# A minibinder against a Paenibacillus DinB-like protein

The starting design is a 65-residue minibinder with four strands and two helices, set against a largely helical site on a DinB-like domain-containing protein from Paenibacillus. All structures and binding effects here are computed, not measured.

Target sequence: MNDMPEKLAPMCELIDEVKALADIPEDQWTGAIAEGKWSPQEIIGHMMLWDKHFLEHAIRPMAAKEPMDMPKVELDEFNRKAAAYARSQGRQELIDQTVHWREQIIGELKRIPEEEYATEYSTGSGKLSVDEYLADFYWHDRHHMNQIHHYIANGHK

Starting design: GYESKNVRVEEEYDENGMVKLYHVYWKDKKGEDRSAVLDADDPRAIMKIFMLRFFGSEVEKELFQ

Predicted starting complex, target first:
Amino acid sequence: MNDMPEKLAPMCELIDEVKALADIPEDQWTGAIAEGKWSPQEIIGHMMLWDKHFLEHAIRPMAAKEPMDMPKVELDEFNRKAAAYARSQGRQELIDQTVHWREQIIGELKRIPEEEYATEYSTGSGKLSVDEYLADFYWHDRHHMNQIHHYIANGHK
Amino acid sequence: GYESKNVRVEEEYDENGMVKLYHVYWKDKKGEDRSAVLDADDPRAIMKIFMLRFFGSEVEKELFQ
């Protein structure tokens, strides 16, 4: 009776983690995780806007079986805009948006039969499959969430 | 560790078990071995790896200059 493919379960882990950030002190939410680095607020906005970007340019085309048209992105500009956007949002609003975009990704991937998750799609000069996307984004999730959790744990000392 | 057909990444950890550095290896368009070391605290680090993977080595100059 469970219609969630096992391969998608790791992508769901972020949802409860991000919701739990509603409960941390405000000075941690907006405080840099290390000198000169982003705050959890900015990291979450960064993750969210990359989710939205990949949903639009990779995931929806894969689910629709259409060619990808992945735009090349200037990373510093994208990340700067994402951090600025995050700072402009209330905490719960940013959390809700982050959950929304991740749920949209999961919903689209459910439309793809699991036996097609190894199919490679051209990105122009490269290739991407659902399997590779899942591994990449799970790794990205763990990278940032490990930093945030470590930062929060150190603040409790 | 993460690996793809075009890009291999090795994690180097600090004394607290947190990733400190990413050691990234790929081949350029001529087939020559290339590498970079990225600070894990740099928010661009993993995105540089993704861009190298998604667009291949043609974006290398923009990412690692």
């Amino acid at each position: 009776m469970n219609d969630m493919p096992e391969k998608l379960a790791p992508m769901c882990e972020l949802i409860d983690e991000v919701k739990a950030l509603a409960d941390i002190p405000e000075d941690q939410w907006t405080g840099a995780i290390a000198e000169g680095k982003w705050s959890p607020q900015e990291i979450i906005g960064h993750m969210m806007l990359w989710d939205k970007h990949f949903l639009e340019h990779a995931i929806r085309p894969m689910a629709a079986k259409e060619p990808m048209d992945m735009p090349k992105v200037e990373l510093d500009e994208f990340n700067r805009k994402a951090a600025a956007y995050a700072r402009s949002q209330g905490r719960q609003e940013l959390i809700d948006q982050t959950v929304h975009w991740r749920e949209q990704i999961i919903g689209e991937l459910k439309r793809i039969p699991e036996e097609e998750y190894a199919t490679e799609y051209s990105t122009g000069s490269g290739k991407l499959s659902v399997d590779e996307y899942l591994a990449d984004f799970y790794w990205h999730d763990r990278h940032h969430m490990n930093q945030i959790h470590h930062y929060i744990a150190n603040g409790h000392k | 560790g993460y690996e793809s057909k075009n890009v291999r990444v090795e994690e180097e950890y600090d004394e607290n078990g947190m990733v400190k550095l990413y050691h990234v290896y790929w081949k350029d368009k001529k087939g020559e071995d290339r590498s970079a070391v990225l600070d894990a605290d740099d928010p661009r680090a993993i995105m540089k790896i993704f861009m190298l993977r998604f667009f291949g080595s043609e974006v290398e100059k923009e990412l690692f200059q």

The binder's first helix lays Ile46, Met47, Ile49, Phe50 and Met51 across an aromatic surface that includes target Trp50, Trp139 and His140. Its strands also reach target Trp139, while its loops meet target Trp38, Gln147 and His150. Every mutation is made in the binder, and each variant is compared with its parent, the best design so far.

## Tyr2Asn

Problem: Does Tyr2Asn tend to improve or spoil predicted binding?

Solution: It tends to spoil it. In the first strand, Tyr2 hydrogen-bonds to target Asp136 and rests against target Trp139. The variant cannot be placed reliably, but asparagine is probably too short and polar to replace the ring.

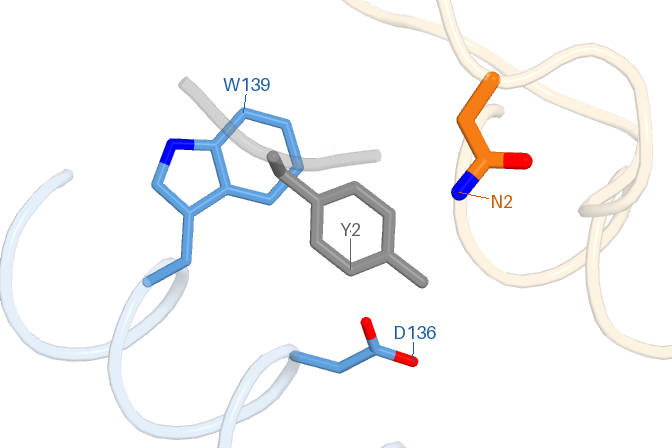
Tyr2Asn laid onto the parent's pose, with the old side chain gray, the new one orange, and target Asp136 and Trp139 blue. These views use one predicted model apiece and draw its polar contacts as dashes; the text goes by what most predictions agree on, which may be fewer bonds.

## Met18Glu

Problem: Suppose someone swaps in Met18Glu. Would that be an upgrade?

Solution: No, a predicted downgrade. Loop residue Met18 lies along target Asn146, Gln147 and His150. Glutamate's placement is uncertain, though the cost of stripping water from its charge may make it a poorer cover for this patch.

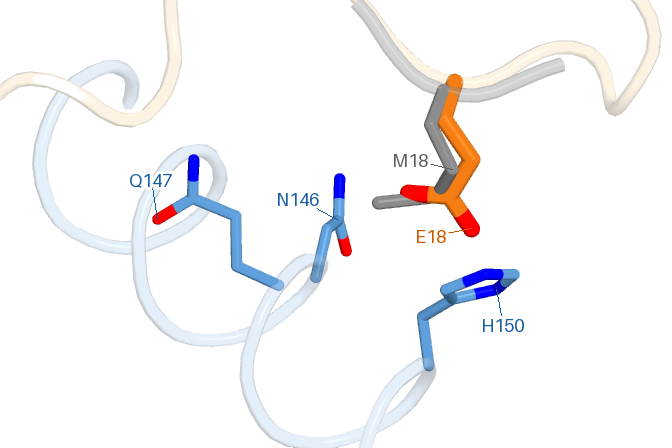
Met18Glu laid onto the parent's pose, beside target Asn146, Gln147 and His150.

## Tyr2Phe

Problem: Would exchanging the parent for the Tyr2Phe variant improve the design?

Solution: No, it is modelled as a lateral change, and Tyr2 stays. Phenylalanine gives up the hydrogen bond but still touches target Asp136 and Trp139. Together with Tyr2Asn, this suggests that the ring matters more than the hydroxyl.

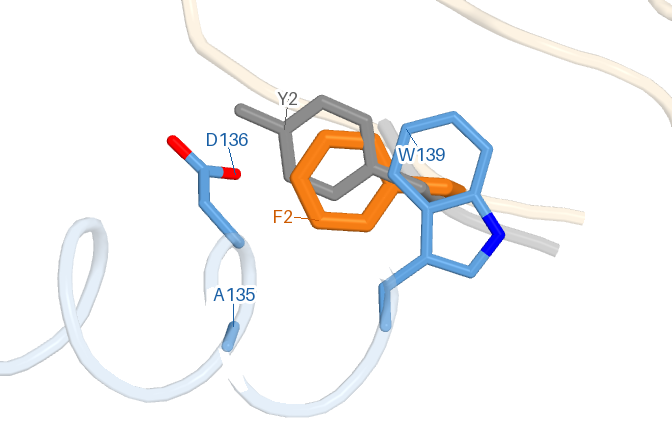
Tyr2Phe with target Ala135, Asp136 and Trp139.

## Arg53Val

Problem: Is Arg53Val likely to harm binding?

Solution: Yes, it is predicted to be harmful. From the first helix, Arg53 forms salt bridges with target Glu132 and Asp136. No dependable arrangement emerges for the variant, but valine has neither the charge nor the reach for such pairing, a plausible cause.

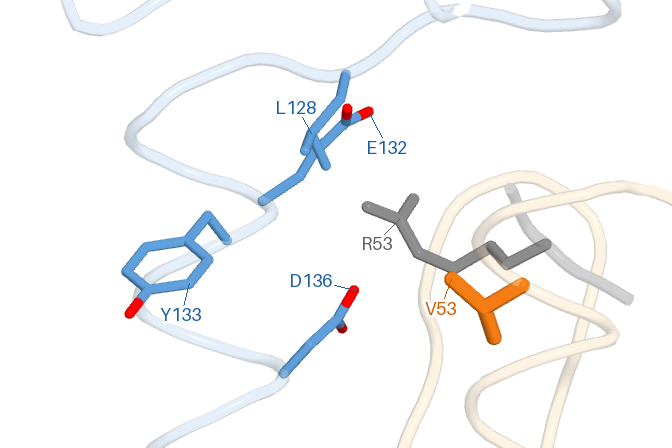
Arg53Val near target Glu132 and Asp136.

## Phe50Glu

Problem: Does Phe50Glu improve or worsen computed binding?

Solution: It worsens it greatly. Phe50 sits mid-helix against target Asp136, Phe137, Trp139 and His140. The variant's contacts are unresolved, but glutamate would presumably bury a negative charge among rings and beside another acid.

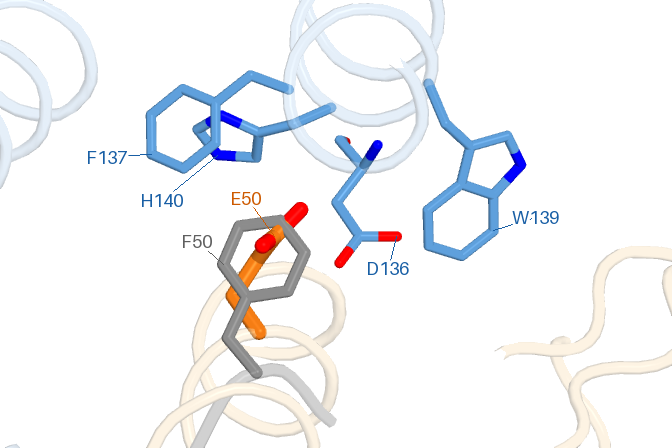
Phe50Glu among target Asp136, Phe137, Trp139 and His140.

## Phe54Ile

Problem: Would Phe54Ile tend to improve or spoil modelled binding?

Solution: It tends to improve it, and this variant becomes the parent. Late in the first helix, binder Phe54 touches the target's Phe54 and Leu128. Isoleucine keeps the first contact and a backbone hydrogen bond to target Thr123, and leans on that threonine instead of the leucine. A compact hydrophobic group may fit better, even though binder Phe55 loses its backbone bond to target Ser125.

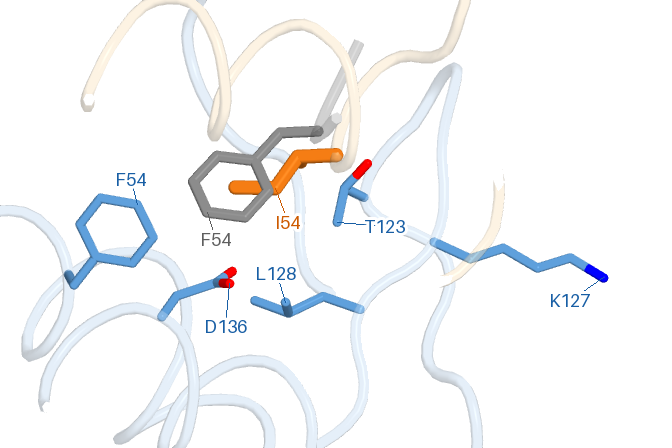
Phe54Ile with target Phe54, Thr123 and Leu128.

## Ile54Thr

Problem: Would swapping in Ile54Thr be an upgrade?

Solution: No, a computed downgrade. Ile54 nestles against target Phe54 and Thr123, whereas threonine only grazes target Thr123, Gly126 and Lys127. Binder Met51 also loses target Phe54. Both side chains branch near the backbone, so isoleucine's larger nonpolar surface seems to be what counts.

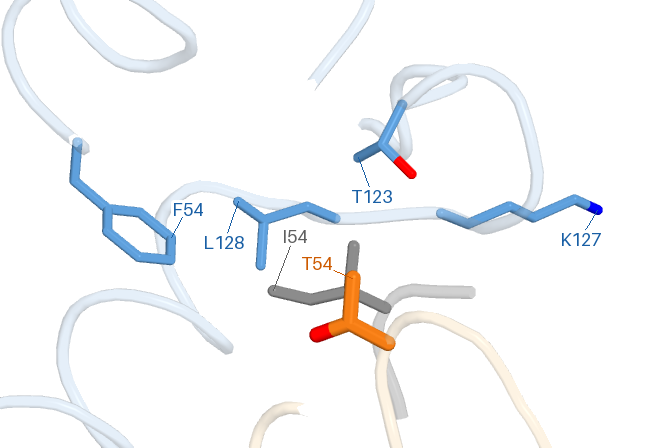
Ile54Thr with target Phe54, Thr123 and Lys127.

## Phe55Gly

Problem: Would replacing the parent with the Phe55Gly variant be an improvement?

Solution: No, a predicted setback. Phe55 covers target Met70 and Lys72 from the end of the first helix. Glycine makes a backbone hydrogen bond to target Ser125, apparently too little to repay the lost ring. Binder Glu62 also comes near the like-charged target Glu74.

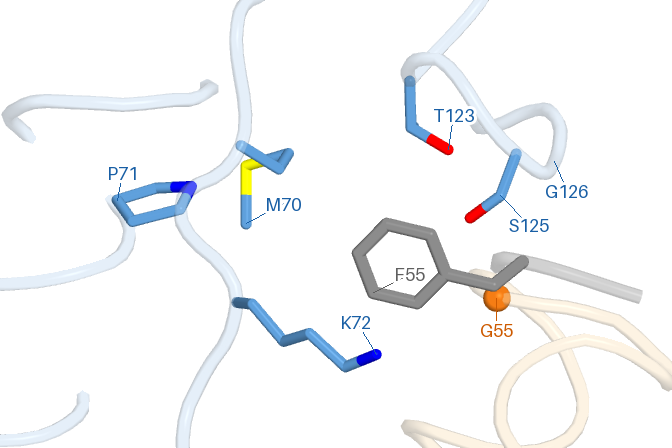
Phe55Gly near target Met70, Lys72 and Ser125.

## Met47Tyr

Problem: Is Met47Tyr expected to harm binding?

Solution: Yes, the predicted harm is large. In the first helix, Met47 fits among target Trp50, Leu75 and His140. The variant has no trustworthy placement; a rigid ring may be too bulky for a space that flexible methionine can follow.

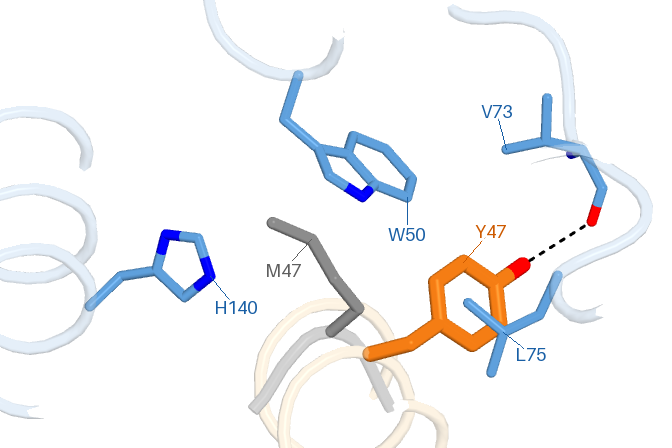
Met47Tyr among target Trp50, Leu75 and His140.

## Ile46Ser

Problem: Can you tell whether Ile46Ser improves or worsens predicted binding?

Solution: It worsens it. Early in the first helix, Ile46 presses against target Trp139, His140 and His143. Serine keeps these neighbours and hydrogen-bonds to target His140, but binder Val9 loses target Trp139. The new bond probably cannot replace the nonpolar bulk.

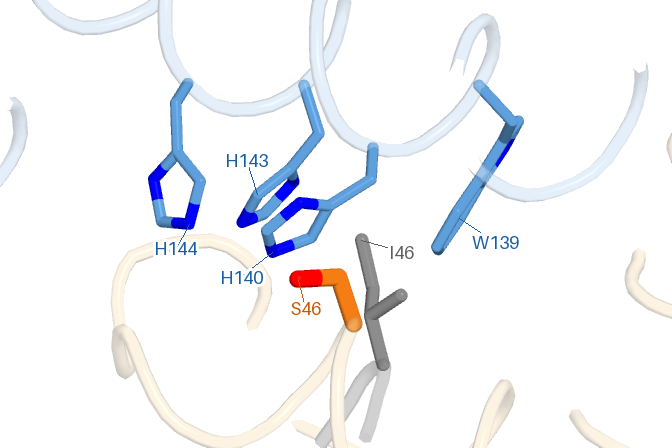
Ile46Ser with target Trp139, His140 and His143.

## Phe55Val

Problem: Does Phe55Val tend to improve or spoil computed binding?

Solution: It spoils it badly. The ring that meets target Met70 and Lys72 is removed, and the variant's position is uncertain. Valine's shorter reach may contribute, but the contacts do not explain why it fares worse than glycine.

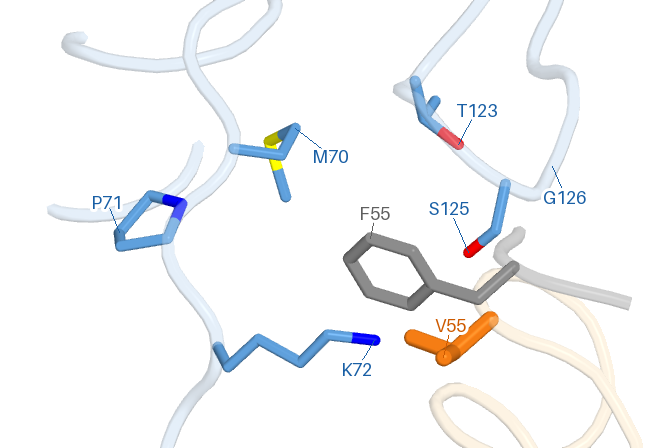
Phe55Val near target Met70, Pro71 and Lys72.

## Arg44Tyr

Problem: Suppose Arg44Tyr is introduced. Is that an upgrade?

Solution: No, the prediction is more of a wash, and the parent stays. Loop residue Arg44 touches target Leu75 and forms a salt bridge with target Asp76. Tyrosine lies against target Asp76 and Asn79, while binder Ala40 loses its backbone bond to target His143. Gains and losses may cancel.

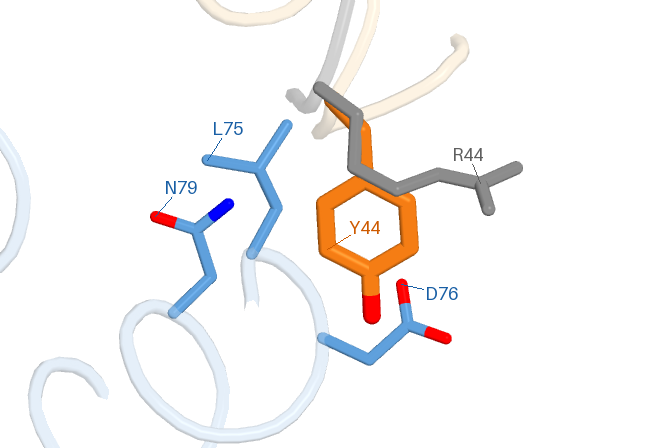
Arg44Tyr beside target Leu75, Asp76 and Asn79.

## Arg44Ser

Problem: Would trading the parent for the Arg44Ser variant improve the design?

Solution: Yes, it is a predicted improvement and becomes the parent. Serine exchanges arginine's contacts with target Leu75 and Asp76 for a hydrogen bond to target Asn79. Exposed salt bridges often contribute little, and a short side chain may cost less to hold still than arginine or tyrosine.

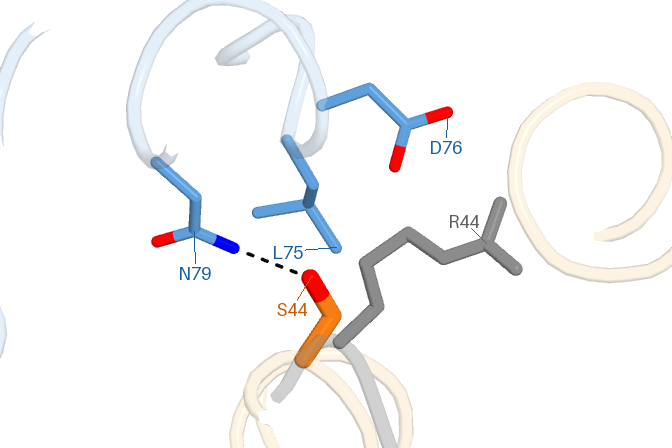
Arg44Ser beside target Leu75, Asp76 and Asn79.

## Ile46Ser alongside Ser44

Problem: With binder Ser44 in place, is Ile46Ser likely to be harmful?

Solution: Yes, harm is again predicted. Serine hydrogen-bonds to target His140 but now loses isoleucine's contact with target His143, and binder Val9 again parts from target Trp139. Matching outcomes in both parents suggest a need for hydrophobic bulk.

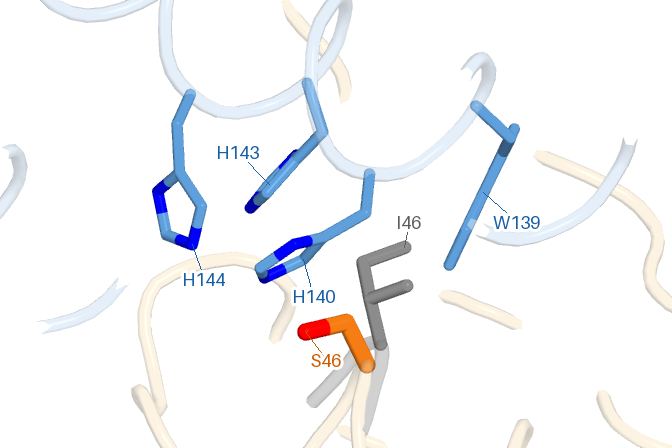
Ile46Ser with target Trp139, His140, His143 and His144.

## Pro43His

Problem: Does Pro43His improve or worsen modelled binding?

Solution: Neither; it looks neutral, so Pro43 stays. Both residues rest on target Trp38 from the loop before the first helix. Histidine adds a hydrogen bond to that tryptophan's backbone, and binder Asp41 gains a backbone bond to target Lys37. These may merely replace bonds to water.

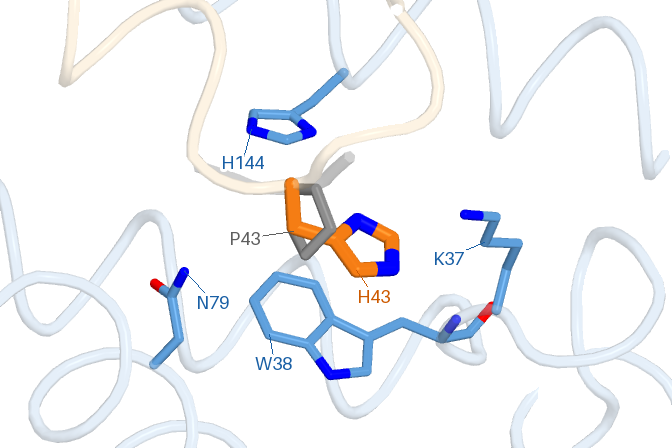
Pro43His near target Lys37 and Trp38.

## Met47Ser

Problem: Would Met47Ser tend to improve or spoil predicted binding?

Solution: It tends to spoil it. In this parent, Met47 reaches target Trp50, Leu75, Phe137 and His140. Serine retains only the tryptophan, to which it hydrogen-bonds. It probably underfills the space that tyrosine seems to crowd.

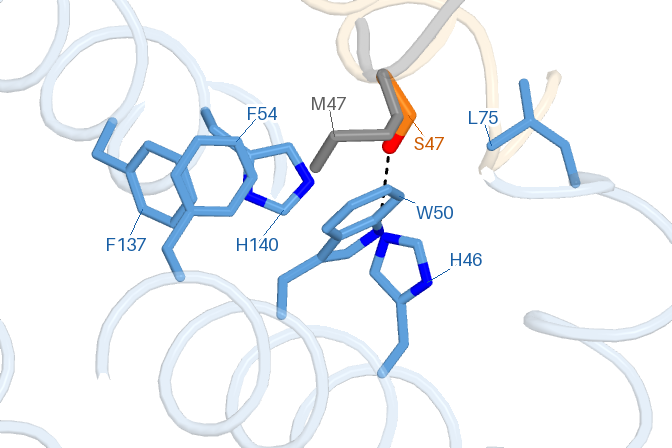
Met47Ser among target Trp50, Leu75, Phe137 and His140.

## Phe50Ile

Problem: If someone swaps in Phe50Ile, is that an upgrade?

Solution: Yes, a computed upgrade, and it is carried forward. Phe50 touches target Asp136, Phe137, Trp139 and His140, while isoleucine keeps only the aspartate. The contacts do not explain the gain. A smaller side chain that stays nonpolar, unlike glutamate, may let the helix settle more comfortably.

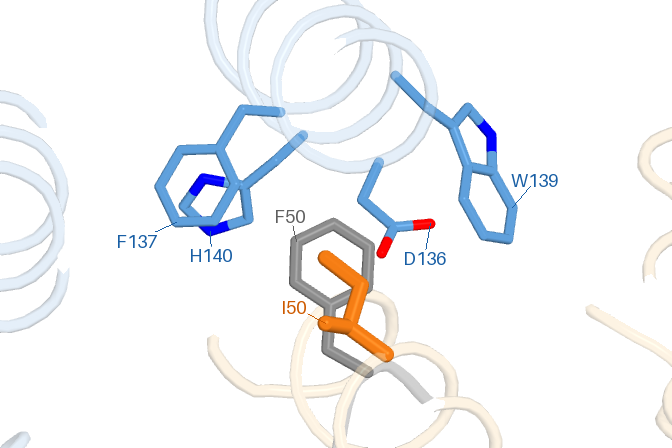
Phe50Ile among target Asp136, Phe137, Trp139 and His140.

## Ile49Tyr

Problem: Would the Ile49Tyr variant improve on the parent?

Solution: No, it is a modelled setback. Ile49 leans from the first helix onto target Trp139, whereas tyrosine only brushes target Asp136. Binder Tyr2 and Pro43 also lose hydrogen bonds to target Asp136 and His46, respectively, suggesting that the larger ring shifts the fit.

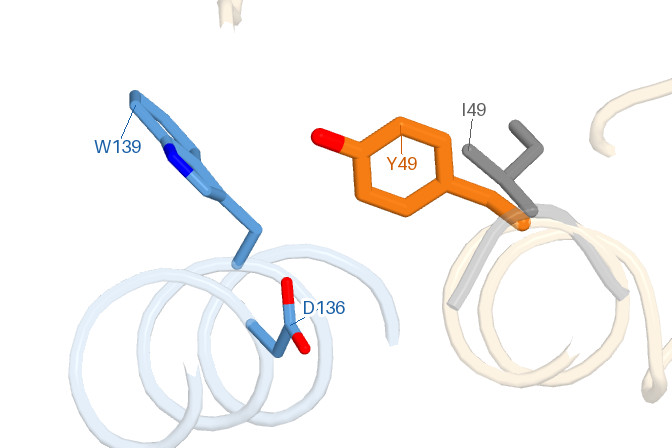
Ile49Tyr beside target Asp136 and Trp139.

## What the target wants from a binder

The best design of the series carries Arg44Ser/Phe50Ile/Phe54Ile. It is predicted to bind far better than the start, with a confidently modelled interface.

Final design: GYESKNVRVEEEYDENGMVKLYHVYWKDKKGEDRSAVLDADDPSAIMKIIMLRIFGSEVEKELFQ

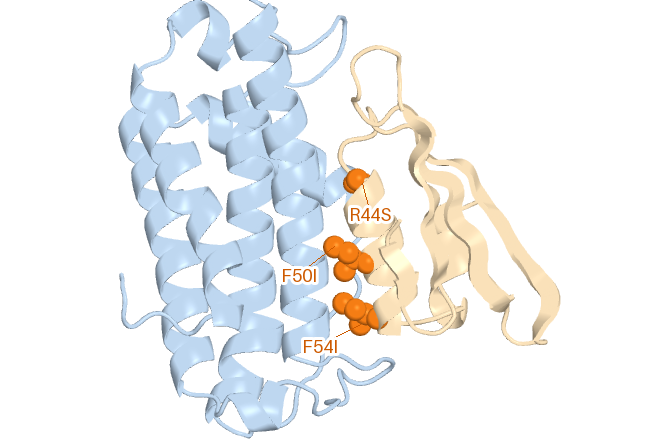
The final complex, with the target pale blue, the binder pale orange and the Arg44Ser/Phe50Ile/Phe54Ile side chains as orange spheres.

The predictions favor a binder helix with well-sized hydrophobic side chains: Ile46 and Ile49 against target Trp139, flexible Met47 against target Trp50, and isoleucine over phenylalanine at binder positions 50 and 54. At binder position 55, phenylalanine does better than either smaller replacement.

Around this core, they favor an aromatic ring at binder position 2, Met18 along target Gln147 and His150, positive Arg53 opposite target Asp136, and small, polar Ser44 beside target Asn79. Binder position 43 accepts proline or histidine.

They disfavor glutamate at binder positions 18 and 50, small polar residues at 2, 46, 47 and 54, tyrosine at 47 and 49, and valine at 53 and 55. Within the core, a new hydrogen bond is not predicted to make up for lost hydrophobic fit.